# Mutations in a minibinder against a DUF359 protein

The target is a DUF359-containing protein from a mine drainage metagenome.

Target sequence: MPPGSTPSASSEETAWAVPESLRPDLARRYAPVHSGAEADREMHLLTDFSTCGDVVTANALRIGKVPFIGVIDHVTRRDRPVEPGLLAPLAIRGRRVVRNPAGMLTQRLRDAVREMVGTGGGLLEVEGEEDLASLALVESLPSGATVIYGIPGEGASFVRVNAASKENVRKLIDRMELRKVRLGD

Starting binder sequence: MKFTVEEVLELMKINAETAERLLDKYEKEGSKEGKKKFEEVKALKIIIQNIAYKLLHEARKAE

Predicted complex (target, then binder):
């Protein structure tokens, strides 16, 4: 470290980098997958659920199902507007924007999800890769909740939050590589 | 007096089941009035769900 510098230590933060060897396991199916009308029917049966992904979040809202936390890509929301007012029922309970660069799960993303669970949920907009927010949701939501995330070309995975799914998430994160990063702000 | 987590989840389940029954009824009518009622029930379902999430949050804090 250079002597006399005042590094902005608060600007460094913890992140977990996803190694390429882990990506197949992140893509594995750990829960039932539903598509089309079946996914809509399964969503209608849920009472406490959260969504991760632009498509699943918008689809839930279009059928009148408001997630507790809905996670979307901040850039996609800005660049591809949905129906006027579609996100308002979700955003009215709270809204956060968090940067999470591709290839990693940042401490700020994990903290944002935990804080939203503790303050009533709402809309979480991610700048970068939002898919890994599904891991943060499972780790922080109480058992009995459901996390729904999209699987490209396959539909949506419906993960029940419980000890087993939390353990699976813990094991996946343990295989990530700890880093210190500078994200700004 | 606060609701318990179990009580709020039961109320959320009742709301979901009742709303689905009404939405199915009005969708099957296929009339202009039925379509309007369908949208109104859907909007009401959303409002009630958001209130229930706030009650659920408070119930969890008490545990």
């Amino acid at each position: 470290m250079p002597p006399g510098s005042t590094p902005s230590a608060s600007s460094e933060e913890t992140a977990w980098a996803v190694p390429e060897s882990l990506r197949p396991d992140l893509a594995r199916r750990y829960a039932p997958v539903h598509s089309g009308a079946e996914a809509d029917r399964e969503m209608h049966l849920l009472t406490d659920f959260s969504t991760c992904g632009d498509v699943v979040t918008a689809n839930a809202l279009r059928i009148g199902k408001v997630p507790f936390i809905g996670v979307i890509d901040h850039v996609t929301r800005r660049d591809r507007p949905v129906e006027p007012g579609l996100l308002a029922p979700l955003a009215i309970r709270g809204r956060r924007v968090v940067r999470n660069p591709a290839g990693m799960l940042t401490q700020r993303l994990r903290d944002a999800v935990r804080e939203m669970v503790g303050t009533g949920g709402g809309l979480l907009e991610v700048e970068g890769e939002e898919d890994l927010a599904s891991l943060a949701l499972v780790e922080s939501l109480p058992s009995g909740a459901t996390v729904i995330y999209g699987i490209p070309g396959e539909g949506a995975s419906f993960v029940r939050v419980n000890a087993a799914s939390k353990e699976n998430v813990r094991k996946l994160i343990d295989r990530m590589e700890l880093r210190k990063v500078r994200l700004g702000d | 007096m606060k609701f318990t987590v179990e009580e709020v989840l039961e109320l959320m389940k009742i709301n979901a089941e009742t709303a689905e029954r009404l939405l199915d009824k009005y969708e099957k009518e296929g009339s202009k009035e039925g379509k309007k009622k369908f949208e109104e029930v859907k909007a009401l379902k959303i409002i009630i769900q958001n209130i229930a999430y706030k009650l659920l949050h408070e119930a969890r804090k008490a545990e």

All structures and binding effects described here are computed predictions, not measurements.

## Round 1: K42Y/R60L

Binder Lys42 hydrogen-bonds to the backbone of target Arg62 and lies against Ile63 and Gly64. Binder Arg60, also on helix 2, forms a salt bridge with target Asp48 and rests on Pro142. The interaction made by the K42Y/R60L variant is predicted to lose much of its strength against the parent, here the starting design. No reliable binding pose emerges. Both mutations remove a positive charge, and their effects cannot be separated.

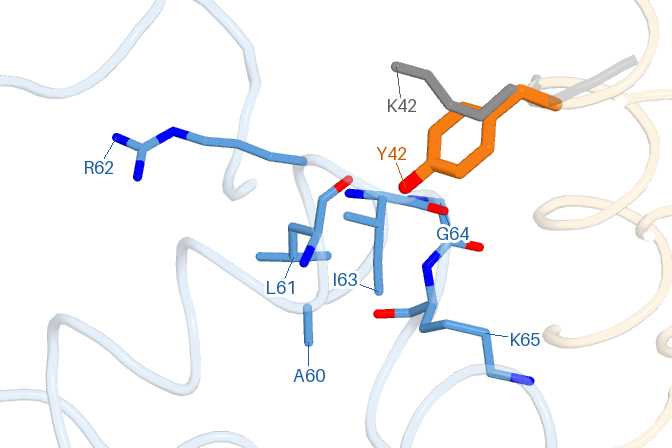
K42Y on the parent's pose near target Arg62, Ile63 and Gly64, with the old side chain gray, the new one orange and target residues blue. Throughout, dashed lines are the polar contacts of just the one model drawn; the text follows the consensus of the predictions, so the two can differ.

## Round 2: Q49T

Gln49, on binder helix 2, hydrogen-bonds to the backbone of target Thr47. Predicted binding of the Q49T variant is far weaker than that of the parent, and its placement is uncertain. Threonine is also polar, but it is shorter and branches near the main chain, so it probably cannot reach the target backbone.

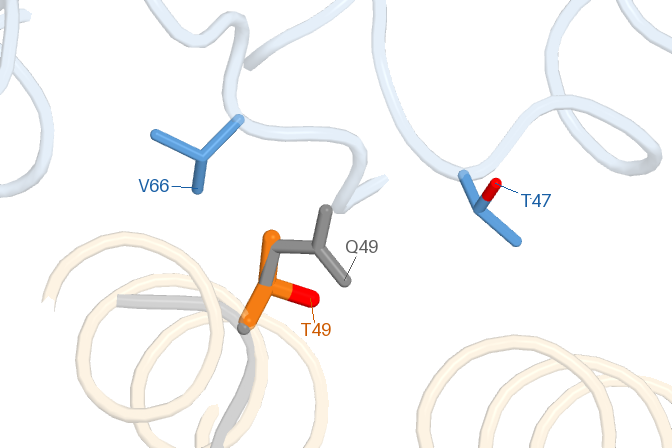
Q49T overlaid on the parent's pose, beside target Thr47 and Val66.

## Round 3: R60M

Methionine replaces binder Arg60, the partner of target Asp48 and Pro142. The R60M variant's modelled grip on the target is much looser than before, with no dependable bound arrangement. Methionine keeps a long, flexible chain but has no charge, which suggests that nonpolar contact cannot substitute for the salt bridge.

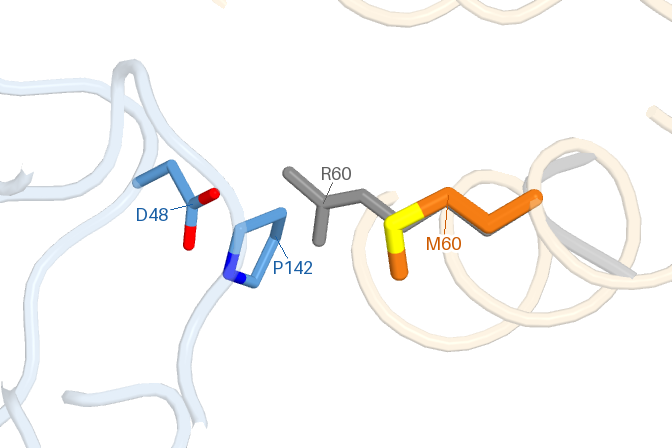
R60M on the parent's pose, with target Asp48 and Pro142.

## Round 4: Y53G

Tyr53, on binder helix 2, hydrogen-bonds to the backbone of target Val66 and Phe68 and nestles against Pro67, Phe68 and Arg93. The Y53G variant's computed interaction loses a great deal of strength against the parent, and its contacts cannot be assigned. Glycine removes the whole side chain and favors helices poorly, and either effect could contribute.

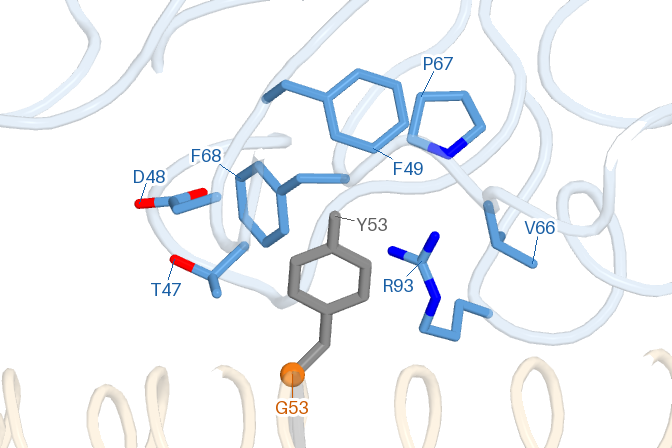
Y53G set on the parent's pose, among target Val66, Pro67, Phe68 and Arg93.

## Round 5: Y53S

Serine takes the place of binder Tyr53 against the target's Val66–Phe68 loop. Binding of the Y53S variant is expected to be far weaker than the parent's. No trustworthy complex results. Serine retains a hydroxyl, but it likely holds that group too far from the loop, and it has no ring to fill the intervening space.

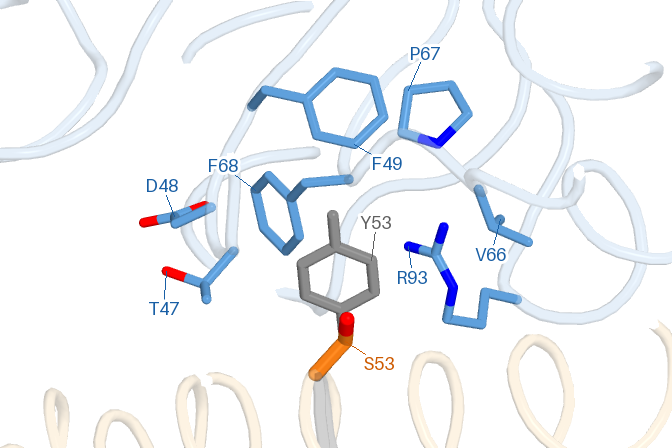
Y53S on the parent's pose, facing target Val66, Pro67 and Phe68.

## Round 6: K13Q/L56G

Lys13 on binder helix 1 only grazes target Thr47, and Leu56 on binder helix 2 makes similarly light contact with target Asp48. The K13Q/L56G variant's predicted grip is looser than before, and its position on the target is unresolved. Such marginal contacts do not explain the loss. Glycine may destabilize helix 2, but the round isolates neither mutation.

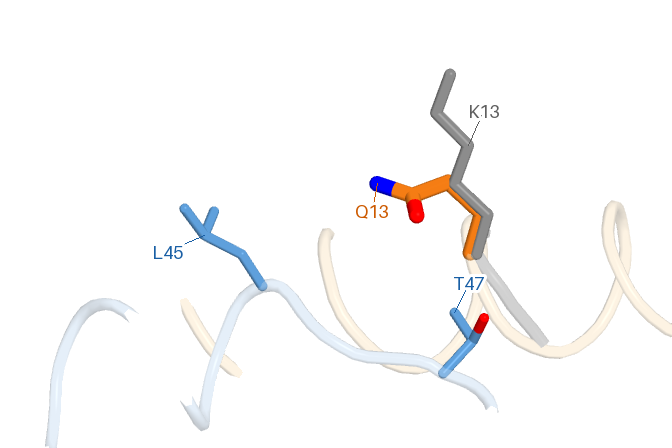
K13Q superposed on the parent's pose, near target Leu45 and Thr47.

## Round 7: N50K/Y53V

Binder Asn50 hydrogen-bonds to target Arg93 and the backbone of Pro89. One helical turn away, binder Tyr53 also meets target Arg93, along with the Val66–Phe68 loop. The N50K/Y53V interaction is predicted to weaken sharply against the parent, leaving no clear pose. Valine lacks the reach of tyrosine and lysine could repel the target arginine, so either mutation may be responsible.

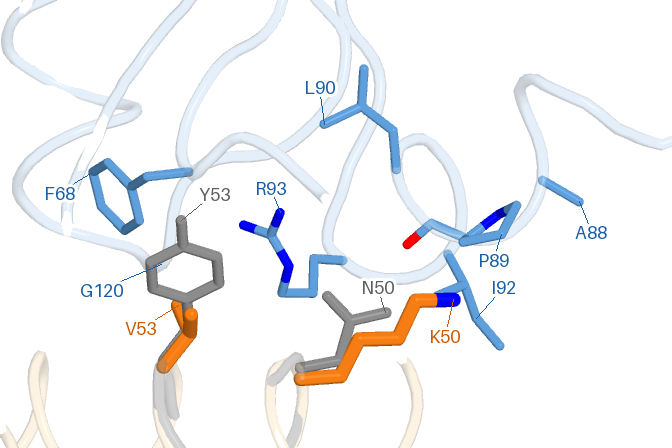
N50K/Y53V on the parent's pose, with target Phe68, Pro89 and Arg93.

## Round 8: N50L/Y53R

The same binder pair, which shares contact with target Arg93, now becomes leucine and arginine. Computed binding of the N50L/Y53R variant is far weaker than that of the parent, and its geometry remains in doubt. Arginine at position 53 would trade an aromatic ring for a positive charge near target Arg93. That is a plausible cost, although this pairing cannot apportion the effect.

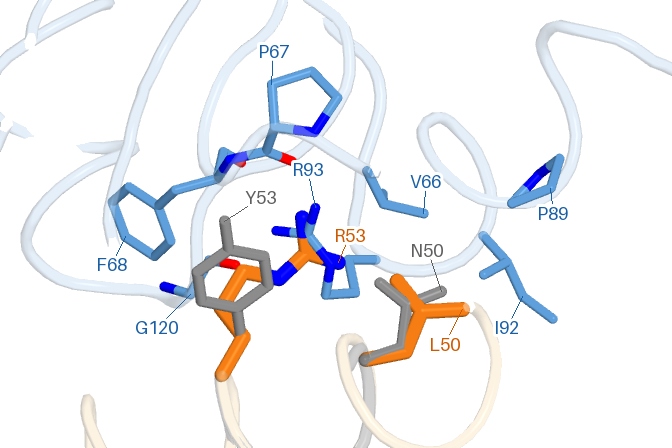
N50L/Y53R overlaid on the parent's pose, near target Phe68, Pro89 and Arg93.

## Round 9: Y53Q

Glutamine replaces binder Tyr53, which hydrogen-bonds to the target backbone at Val66 and Phe68. The Y53Q variant's expected grip is much looser than before, and no new contacts can be trusted. Glutamine can both donate and accept hydrogen bonds, so a flexible polar group appears insufficient at this site.

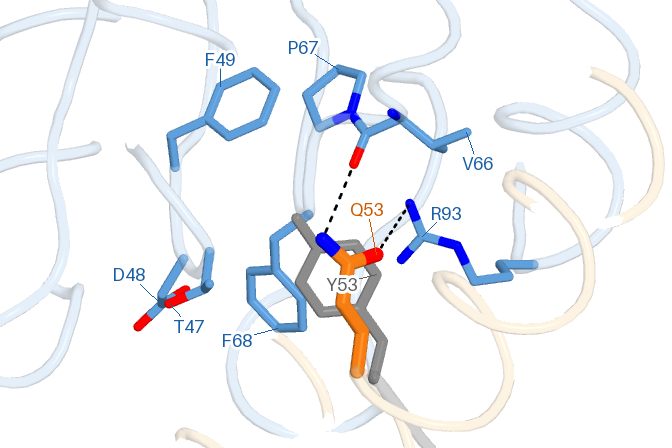
Y53Q with target Val66, Pro67, Phe68 and Arg93.

## Round 10: Y53F

This mutation removes only the hydroxyl of binder Tyr53, whose ring lies against target Pro67, Phe68 and Arg93. The modelled Y53F interaction loses strength against the parent and lacks a well-defined pose. The loss is smaller than with glycine, serine or glutamine, suggesting that the ring and the hydroxyl each contribute.

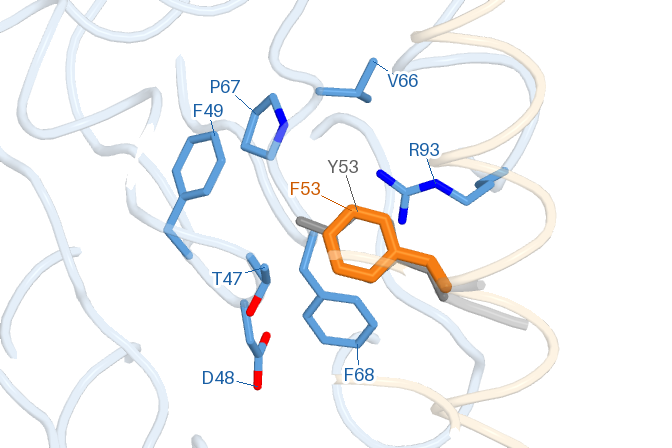
Y53F beside the target's Val66–Phe68 loop and Arg93.

## Round 11: I51F/H57F

On binder helix 2, Ile51 makes no persistent target contact, while His57 hydrogen-bonds to the backbone of target Gly118 and leans on Gly118 and Thr119. Predicted binding of the I51F/H57F variant is about on par with that of the parent, which is retained. Binder Phe51 still lacks a steady contact, and Phe57 keeps the packing without the hydrogen bond. That bond therefore seems dispensable, unless the two mutations offset each other.

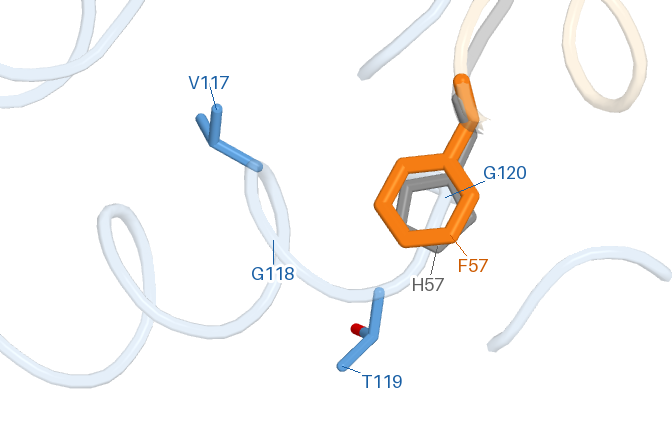
H57F next to target Gly118 and Thr119.

## Round 12: E20Y

Glu20, on binder helix 1, sits against target His44 and hydrogen-bonds to it. The E20Y variant's computed grip on the target is much tighter than before. Tyr20 gives up the hydrogen bond but lies against both Arg41 and His44 of the target. Its broad ring probably covers this helical surface better than glutamate, with no charge to bury. The E20Y variant becomes the parent.

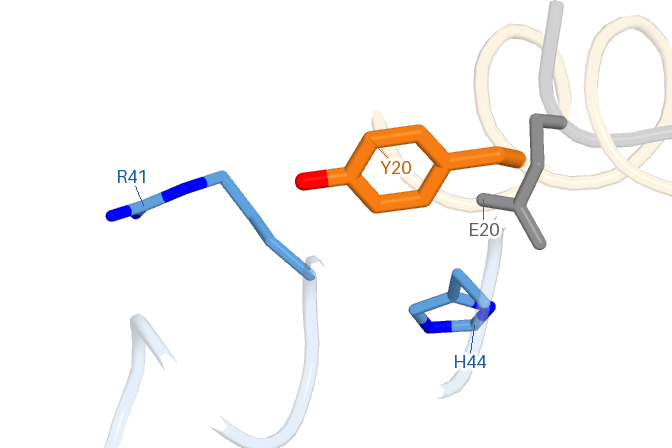
E20Y with target Arg41 and His44.

## Round 13: K42F/L56V

In the new parent, binder Lys42 hydrogen-bonds to the backbone of target Arg62 and contacts Ile63 and Gly64, while binder Leu56 rests against target Asp48. The K42F/L56V interaction is predicted to lose much of the parent's strength, and the binder cannot be placed reliably. Like tyrosine in round 1, phenylalanine lacks the charged amine that may suit this end of a target helix. Valine's low helix propensity could also matter.

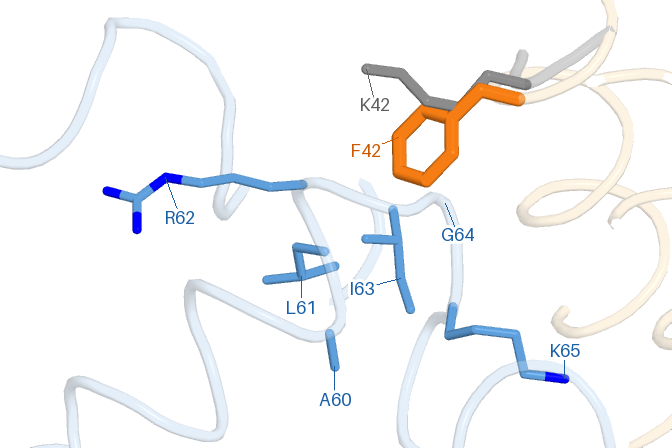
K42F on the parent's pose, near target Arg62, Ile63 and Gly64.

## Round 14: K13V/R60Q

Binder Lys13 brushes target Thr47, and binder Arg60 pairs with target Asp48 alongside Pro142. Modelled binding of the K13V/R60Q variant is far weaker than the parent's. Binder Val13 settles against target Thr47, but Gln60 forms no salt bridge and scarcely reaches target Pro142. Given the R60M result, the lost charge pair is the likelier cause.

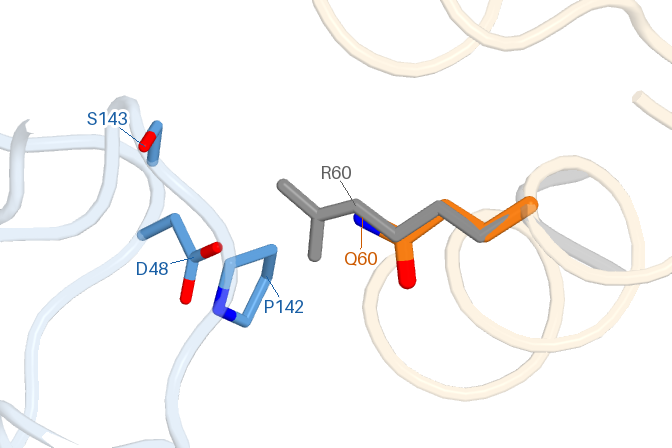
R60Q with target Asp48, Pro142 and Ser143.

## Round 15: L23Q

Leu23, on binder helix 1, makes only glancing contact with target His44 and Ile63. The L23Q variant's predicted grip is tighter than before. Gln23 touches the same residues just as lightly, so the contacts do not explain the gain, though a polar side chain may suit the edge of the interface. L23Q is carried forward with E20Y.

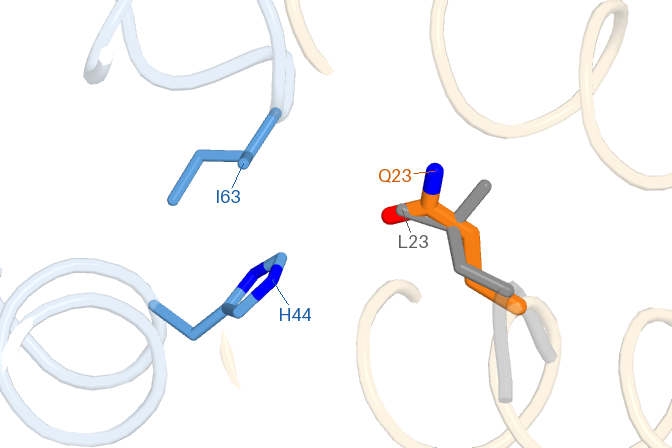
L23Q near target His44 and Ile63.

## Round 16: L9K/Y53I

Leu9, on binder helix 1, skims target Thr47 and Asp48. In this parent, binder Tyr53 hydrogen-bonds to the target backbone at Phe49, Val66 and Phe68 and contacts Pro67, Phe68 and Arg93. The computed L9K/Y53I interaction weakens greatly against the parent.

Binder Lys9 remains peripheral, whereas Ile53 touches only target Phe68 and Arg93 and makes no hydrogen bonds. Binder Gln49 also loses its bond to target Thr47, and binder Asn50 its packing against target Arg93. The damage thus appears to spread from position 53.

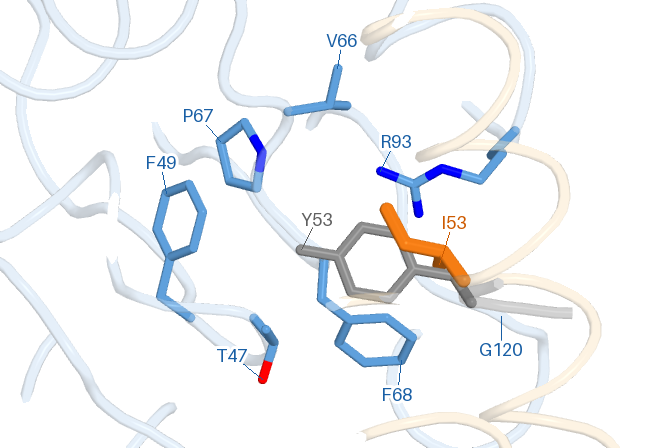
Y53I among target Phe49, Val66, Pro67, Phe68 and Arg93.

## Round 17: R60I

Isoleucine replaces binder Arg60 opposite target Asp48 and Pro142. Binding of the R60I variant is expected to be far weaker than that of the parent, and no convincing pose is found. Like leucine, methionine and glutamine, isoleucine is uncharged, which again points to a need for the salt bridge.

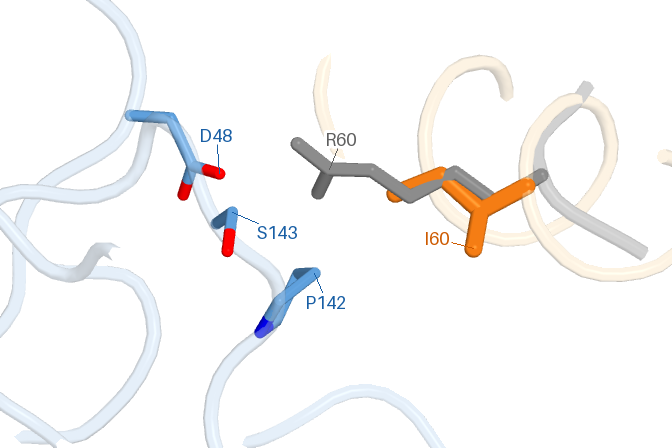
R60I set on the parent's pose, beside target Asp48 and Pro142.

## Round 18: F38Y/N50L

Phe38, on binder helix 2, has no lasting contact with the target, and binder Asn50 hydrogen-bonds to target Arg93 and the Pro89 backbone. The F38Y/N50L variant's modelled grip is tighter than before, and both mutations are kept.

Binder Tyr38 just reaches target Ile63, and binder Leu50 lies against target Pro89 and Arg93. Elsewhere, binder Gln23 gains a hydrogen bond to the backbone of target Ile63, and binder Gln49 shifts its backbone bonding from target Thr47 to Gly64 and Val66. Binder Tyr53 loses its bond to target Phe49, and binder Leu56 its packing against target Asp48.

Leucine plausibly suits the proline ring and the aliphatic stem of the arginine, but neither mutation can be credited alone. Its presence here suggests that Y53R drives the loss in round 8.

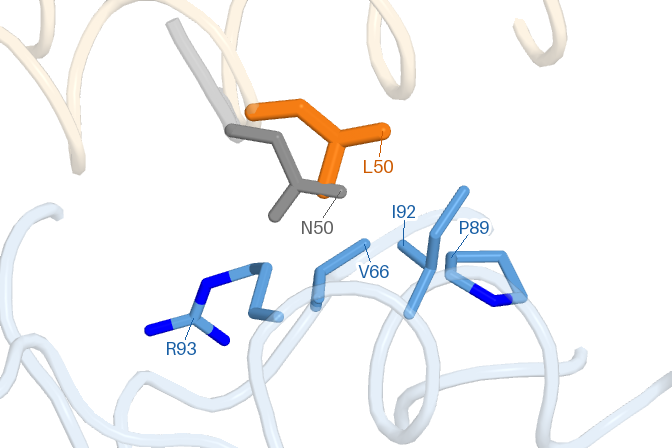
N50L with target Val66, Pro89, Ile92 and Arg93.

## The best design and what the predictions favor

The best design is E20Y/L23Q/F38Y/N50L, which is predicted to bind far more strongly than the starting design.

Final binder sequence: MKFTVEEVLELMKINAETAYRLQDKYEKEGSKEGKKKYEEVKALKIIIQLIAYKLLHEARKAE

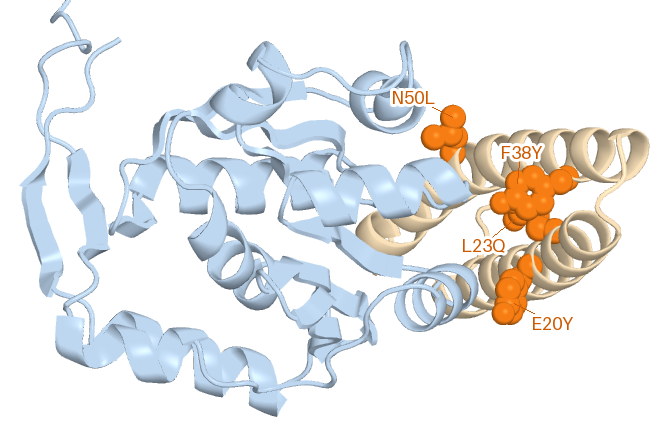
The whole final complex, with the target pale blue, the binder pale orange and side chains that differ from the start as orange spheres.

The predictions favor a binder anchored by Tyr53 and Arg60 on helix 2. Position 53 appears to need both a ring and a hydroxyl for the target's Val66–Phe68 loop, and position 60 a long, positively charged side chain for target Asp48. Every variant that replaces either residue fares worse. Long polar side chains that reach the target backbone are also favored at binder Gln49 and, less certainly, at Lys42, which is only mutated in pairs.

On binder helix 1, the predictions favor tyrosine at position 20, against target Arg41 and His44, and glutamine at position 23, near target Ile63. Binder Leu50 and Tyr38 are favored as a pair, and position 57 seems to accept histidine or phenylalanine. Binder Met12, Lys45 and Ile46 also contact the target, but their preferences are untested. The predictions argue against shortening Gln49, neutralizing Arg60 or replacing Tyr53 and, more tentatively, against aromatic residues at position 42 and glycine or valine at position 56.